The target is a response regulatory domain-containing protein from Hyphomicrobiales: MESVTILLAEDETLLLLDFEDALKEAGFMVLAVTSGKKAVEHLKAAESSIAGIVTDIRFAESPSGWDVTRIAREIDPEMPVVYISGDSAPDWASQGVPKSIMIEKPFVMSQMIVAISQLLNDRRAGAAALE

The starting design is a 67-residue minibinder: PPVEAFFERRPDGTYLVIRDAGDEVRLPVPPYYLEQLKLATGRPDAIDPNRARRLKRRYRRRQRAAQ

The site on the target includes a helical stretch from Thr13 to Glu25, where leucines lie alongside acidic residues, and a loop running from Lys105 to Val108. The binder sets its first helix mainly against that loop and its second mainly against the helical stretch. All structures and binding effects described here are computed, not measured. Each variant carries one substitution in the binder and is compared with the working design, the best one so far.

Q: Is the starting binder improved by Gln36Met, in its first helix?

A: It appears so; predicted binding rises. Glutamine rests against target Pro106 and Phe107 and hydrogen-bonds to the Phe107 backbone. Methionine gives up that bond, keeps both neighbours and also reaches target Leu15 and Phe19. A flexible nonpolar side chain probably suits this hydrophobic pocket better. Met36 joins the working design.

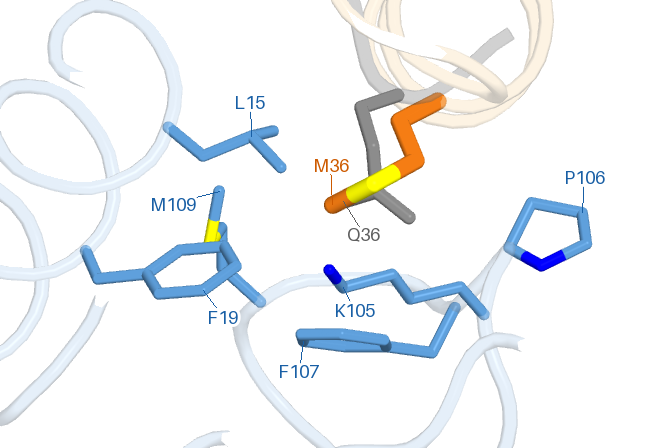
Gln36Met, with the old side chain in gray, the new one in orange and target residues, including Leu15, Phe19, Pro106 and Phe107, in blue. Throughout, dashed lines are the polar contacts of just the one model drawn; the text goes by what most predictions agree on, which may be fewer bonds.

Q: Is it true that Val29Ile, in a loop, would leave binding unaffected?

A: No, predicted binding drops sharply. Valine only grazes target Leu14, and with isoleucine the model finds no reliable placement for the binder. So faint a contact does not explain the loss, and Val29 stays.

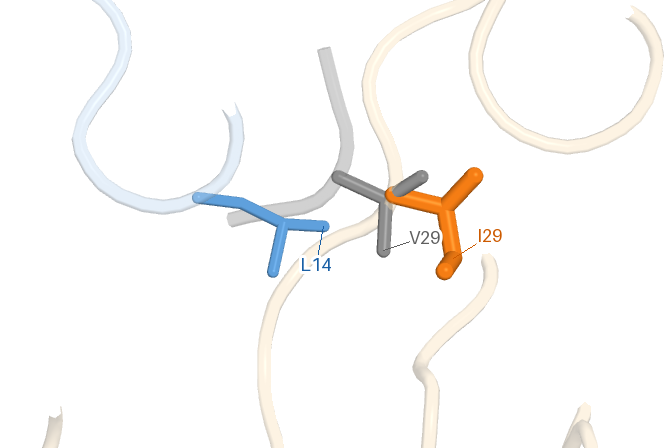
Val29Ile beside target Leu14.

Q: Does the Leu16Trp variant, altered in the second strand, bind more tightly than the working design?

A: No; binding is predicted to be far weaker. The binder's Leu16 lies against target Leu14, whereas the tryptophan variant has no convincing bound arrangement. The large ring may not fit where leucine does.

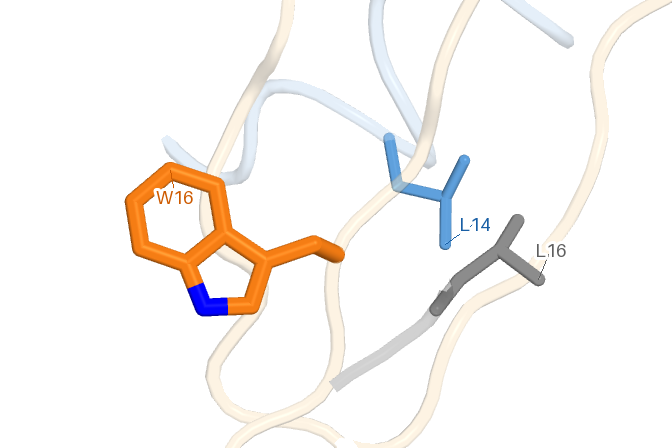
Leu16Trp near target Leu14, with the variant laid onto the earlier design's pose.

Q: Is the binder improved by Leu39Met, in the first helix?

A: It appears not; predicted binding is about the same. Both side chains cover target Pro106, Phe107 and Val108, so either nonpolar residue seems to serve. A new salt bridge from binder Arg54 to target Asp21 brings no evident gain, and Leu39 stays.

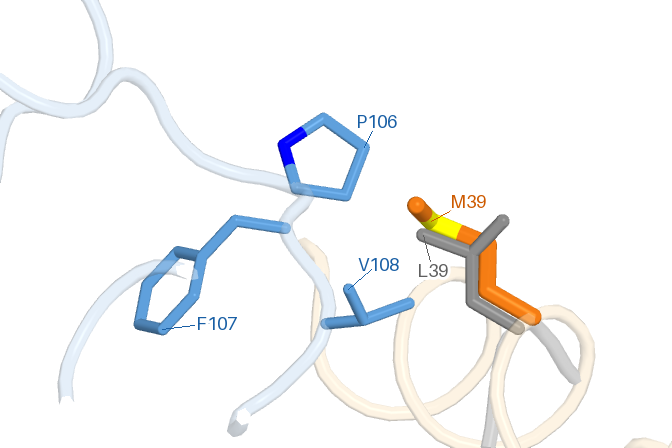
Leu39Met with target Pro106, Phe107 and Val108.

Q: Would Leu16Glu leave binding to the target unaffected?

A: No, computed binding falls steeply, and the complex can no longer be modelled with confidence. A charged group replaces the leucine that meets target Leu14. Taken with tryptophan, this suggests that the position needs both nonpolar character and moderate size.

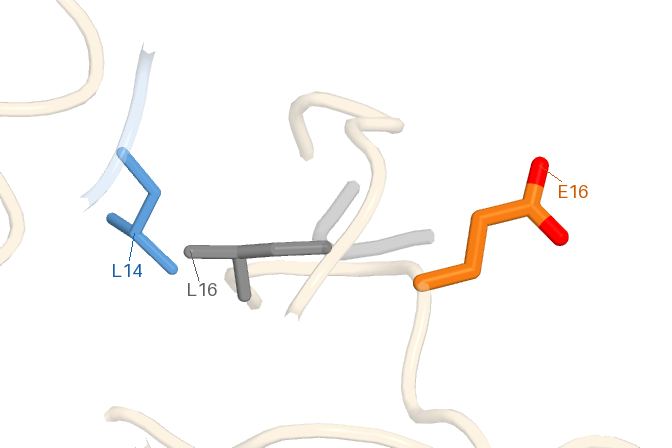
Leu16Glu beside target Leu14.

Q: Does the Arg62Lys variant, altered in the second helix, bind more tightly?

A: No; predicted binding is weaker. Arginine hydrogen-bonds to the backbone of target Ala32, while lysine merely brushes the target's Ala32 and Leu16. The charge is the same, so arginine's reach and hydrogen-bonding geometry are probably what count. Arg62 stays.

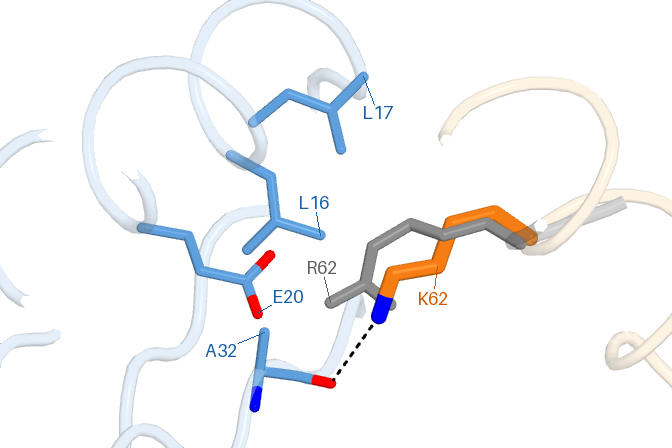
Arg62Lys with target Leu16, Leu17, Glu20 and Ala32.

Q: Is the binder improved by Arg54Ser, also in the second helix?

A: It appears not; the prediction hardly changes. In this design arginine makes only a glancing contact with target Asp21, and serine makes no lasting one. There seems to be little to lose here, and Arg54 is retained.

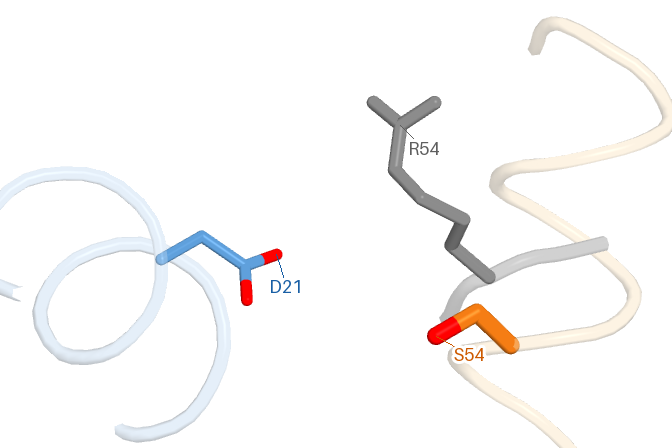
Arg54Ser near target Asp21.

Q: Is it true that Pro44Gly, in a loop, would leave binding unaffected?

A: No, predicted binding rises. Neither residue is in steady contact with the target, although binder Tyr33 now settles against target Asp18. A more flexible loop might let the helices adjust, but the contacts do not establish the cause. Gly44 is carried forward alongside Met36.

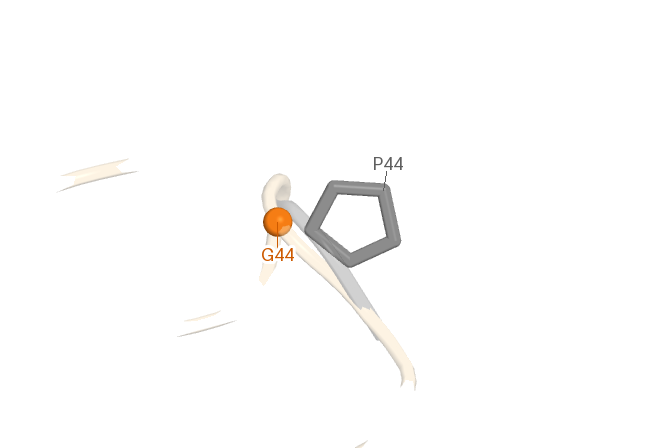
Pro44Gly, with no target residue close enough to be drawn.

Q: Does the Arg51Leu variant, altered in the second helix, bind more tightly than the working design?

A: Yes, it is predicted to bind much more tightly. Arginine's salt bridge to target Asp18 gives way to leucine resting against target Asp21. Binder Arg54 also closes on Asp21, and binder Leu27 and Tyr59 meet target Leu17. Some contacts go, including a hydrogen bond from binder Tyr33 to Asp18. An exposed salt bridge competes with water and may be worth less than this rearranged packing. Leu51 enters the working design.

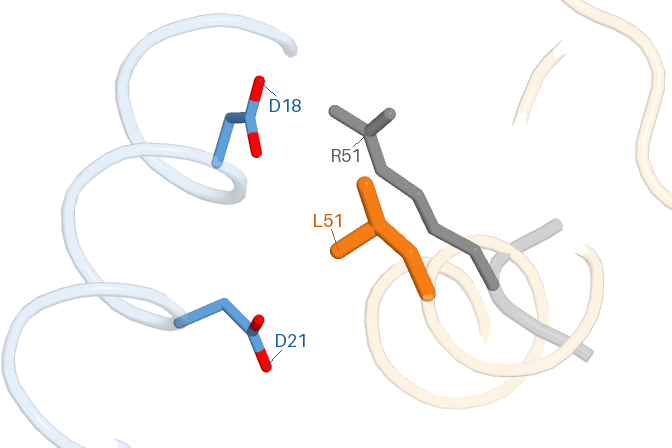
Arg51Leu with target Asp18 and Asp21.

Q: Is the binder improved by Tyr32Arg, in the loop before the first helix?

A: It appears not; predicted binding worsens greatly, and no dependable bound structure emerges. Tyrosine lies against target Gly86, Lys105 and Pro106 and hydrogen-bonds to the Gly86 backbone. Arginine removes the aromatic ring and would bring positive charge near Lys105, either of which could be costly.

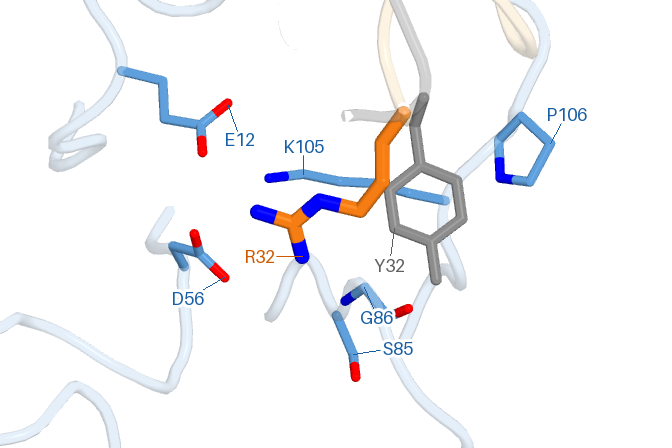
Tyr32Arg among target residues including Gly86, Lys105 and Pro106.

Q: Would Arg54Lys leave binding unaffected?

A: No, modelled binding drops a long way. Arginine now both presses against target Asp21 and forms a salt bridge with it, and lysine keeps only the bridge. Binder Leu51 also loses Asp21, and binder Leu27 loses target Leu17. Serine was tolerated before Gly44 and Leu51 arrived, so arginine's packing may matter only in the newer arrangement. Arg54 stays.

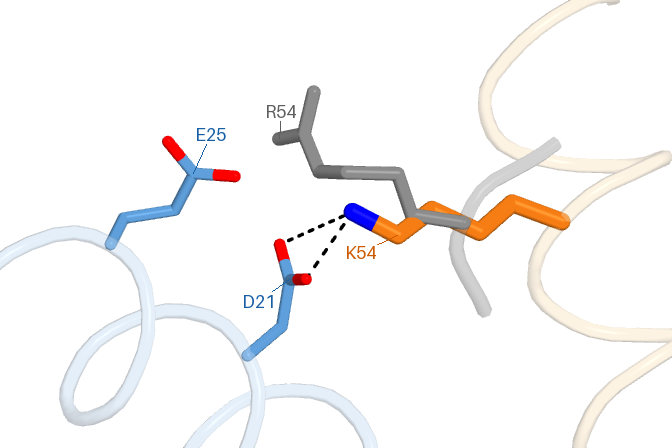
Arg54Lys with target Asp21 and Glu25.

Q: Does the Pro31Glu variant, altered in a loop, bind more tightly?

A: No, predicted binding is essentially unchanged. Proline only skims target Glu12 and Leu15, and glutamate has no persistent contact. The position seems peripheral to the interface, and Pro31 is kept.

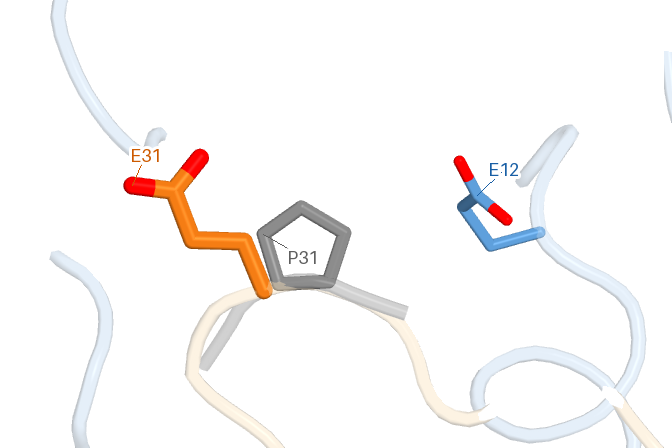
Pro31Glu near target Glu12.

Q: Is the binder improved by Leu55Val, in the second helix?

A: It appears not; predicted binding is far worse. Leucine sits against target Leu17. Valine touches both Leu14 and Leu17 of the target, but the binder shifts: its Leu27 leaves Leu17, its Pro30 leaves Leu14, and its Tyr32 loses the bond to target Gly86. The shorter, branched side chain may reach the target only at the expense of the fit elsewhere.

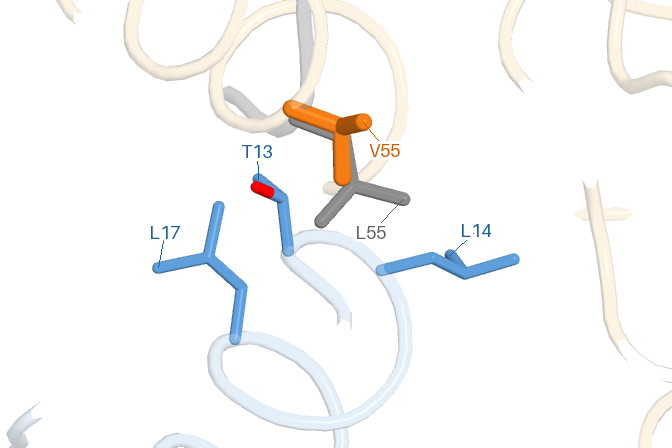
Leu55Val with target Thr13, Leu14 and Leu17, with the old binder laid onto the new pose.

Q: Is it true that the loop substitution Pro30Gly would leave binding unaffected?

A: No, binding is expected to drop. Proline nestles against target Glu12, Leu14 and Leu15, while glycine offers just a backbone hydrogen bond to Glu12. Binder Tyr32 also slips off target Pro106. The proline ring probably supplies both nonpolar surface and loop stiffness, and it stays.

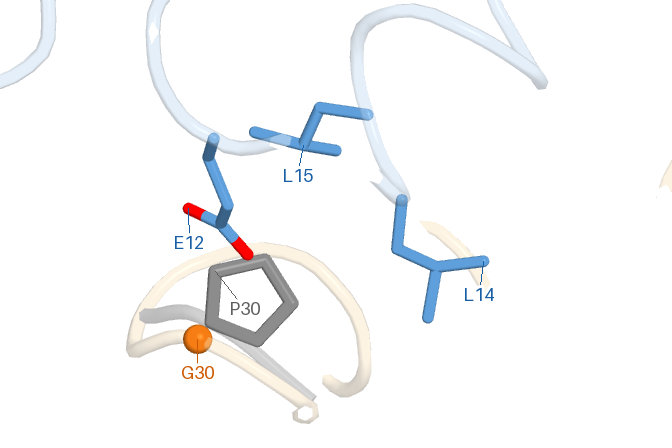
Pro30Gly with target Glu12, Leu14 and Leu15.

Q: Does the Leu55Met variant bind more tightly than the working design?

A: No, computed binding is about level. Methionine keeps target Leu17 and adds target Leu14 and Asp18, while binder Leu27 loses Leu17. Unlike valine, it seems long enough to stand in for leucine, but the extra contacts bring no clear benefit. Leu55 remains.

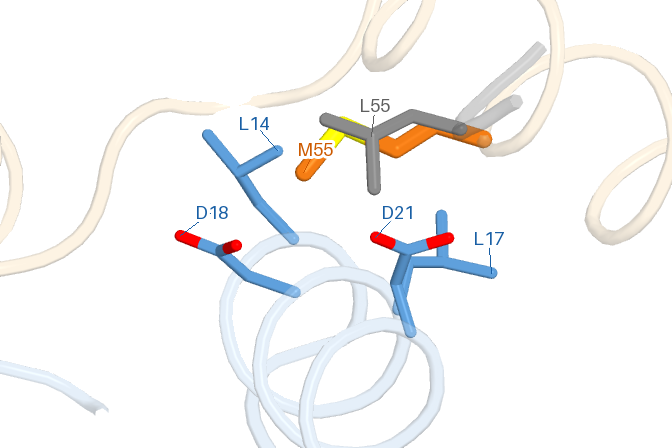
Leu55Met with target Leu14, Leu17, Asp18 and Asp21.

Q: Is the binder improved by Leu16Asp?

A: It appears not; predicted binding deteriorates severely, leaving the binder's placement uncertain. Like glutamate, aspartate is a poor partner for target Leu14, and it is also unfavourable in strands. All three replacements could be disturbing the binder's own fold as well as this contact.

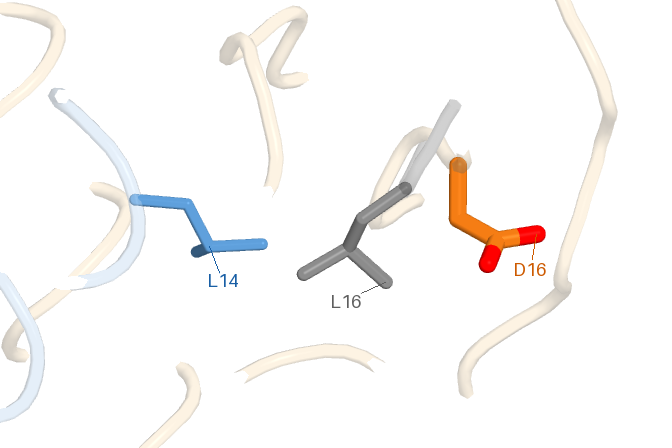
Leu16Asp near target Leu14, with the variant laid onto the earlier design's pose.

Q: Would Tyr32Phe leave binding to the target unaffected?

A: Yes, it is essentially unaffected in the prediction. Phenylalanine loses the hydrogen bond to target Gly86 but still lies against target Gly86, Lys105 and Pro106. Set beside the arginine variant, this suggests that the ring matters more than the hydroxyl. Tyr32 is retained.

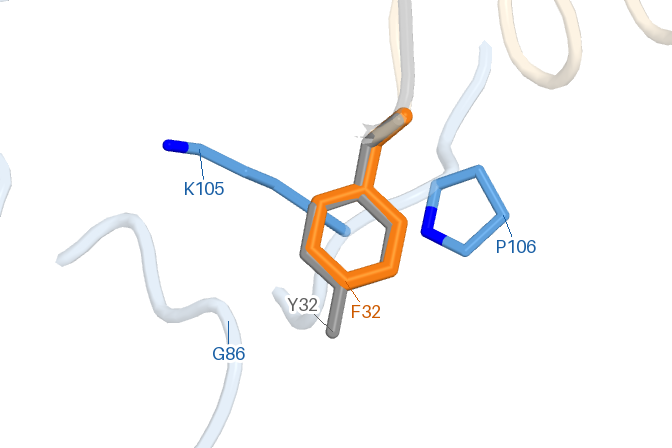
Tyr32Phe with target Gly86, Lys105 and Pro106.

Q: Does the Met36Pro variant bind more tightly?

A: No; predicted binding is much weaker, with no credible docked arrangement. Methionine fills the space by target Phe19, Pro106 and Phe107. Proline is probably too short to do so and, lacking a backbone amide hydrogen, may distort the first helix. Met36 stays.

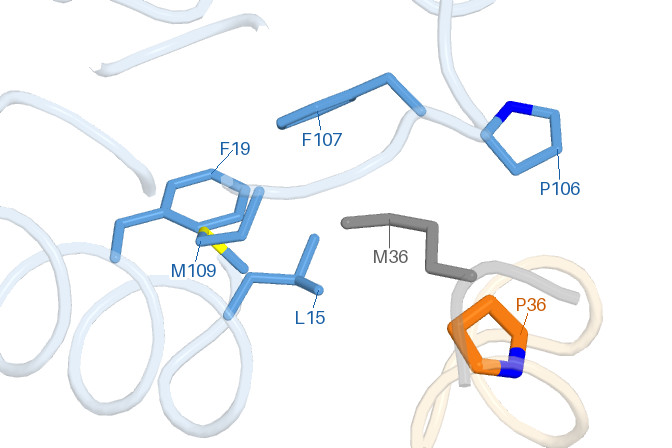
Met36Pro among target residues including Phe19, Pro106 and Phe107.

Q: Is the binder improved by Tyr59Leu, in the second helix?

A: It appears not; predicted binding worsens markedly. Tyrosine spans target Thr13 and Leu17, whereas leucine scarcely reaches Thr13. Binder Leu27, Tyr33 and Leu51 also lose packing contacts, so the broad ring may steady the wider interface. Tyr59 stays.

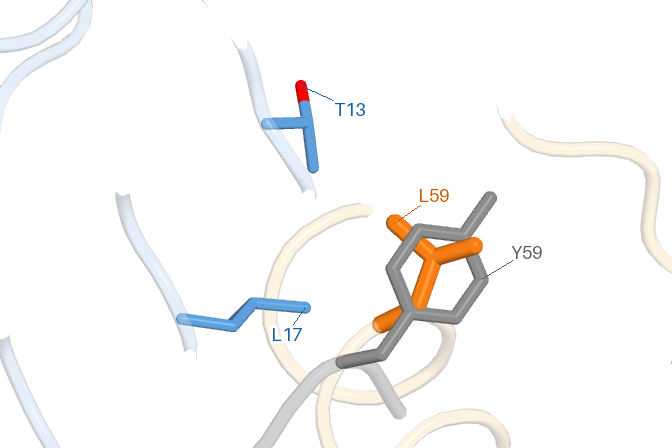
Tyr59Leu with target Thr13 and Leu17.

The best design overall is Gln36Met/Pro44Gly/Arg51Leu, with a confidently modelled interface and far better predicted binding than the start: PPVEAFFERRPDGTYLVIRDAGDEVRLPVPPYYLEMLKLATGRGDAIDPNLARRLKRRYRRRQRAAQ

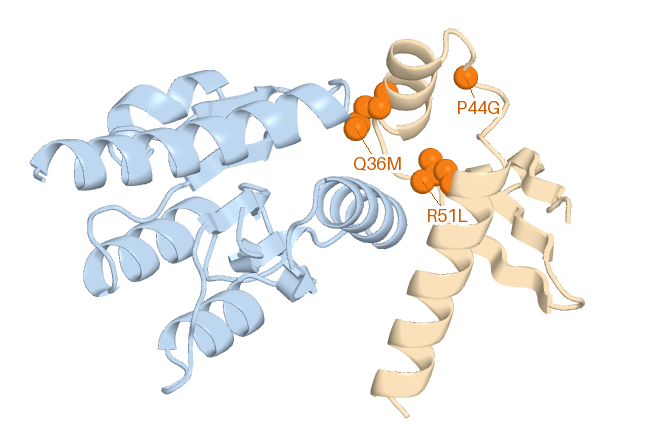
The whole final complex, with the target in pale blue, the binder in pale orange and the side chains that differ from the start as orange spheres.

For this target, the predictions favor a binder that covers two largely nonpolar patches. Around target Phe19, Pro106 and Phe107, they favor methionine at binder position 36 and leucine or methionine at 39, with an aromatic ring at 32 against target Gly86, Lys105 and Pro106. Around target Leu14 and Leu17, they favor leucine at binder position 16, proline at 30, leucine or methionine at 55 and tyrosine at 59.

At target Asp21, the preferred pairing is binder Leu51 with Arg54, and binder Arg62 supplies a hydrogen bond to the target's Ala32 backbone. Away from the contacts, glycine is preferred to proline at binder position 44.

The predictions argue against tryptophan or an acid at binder position 16, arginine at 32, proline at 36 and smaller side chains at 30, 55 and 59. They also warn against substitutions that look conservative: isoleucine at 29, and lysine for arginine at 54 or 62.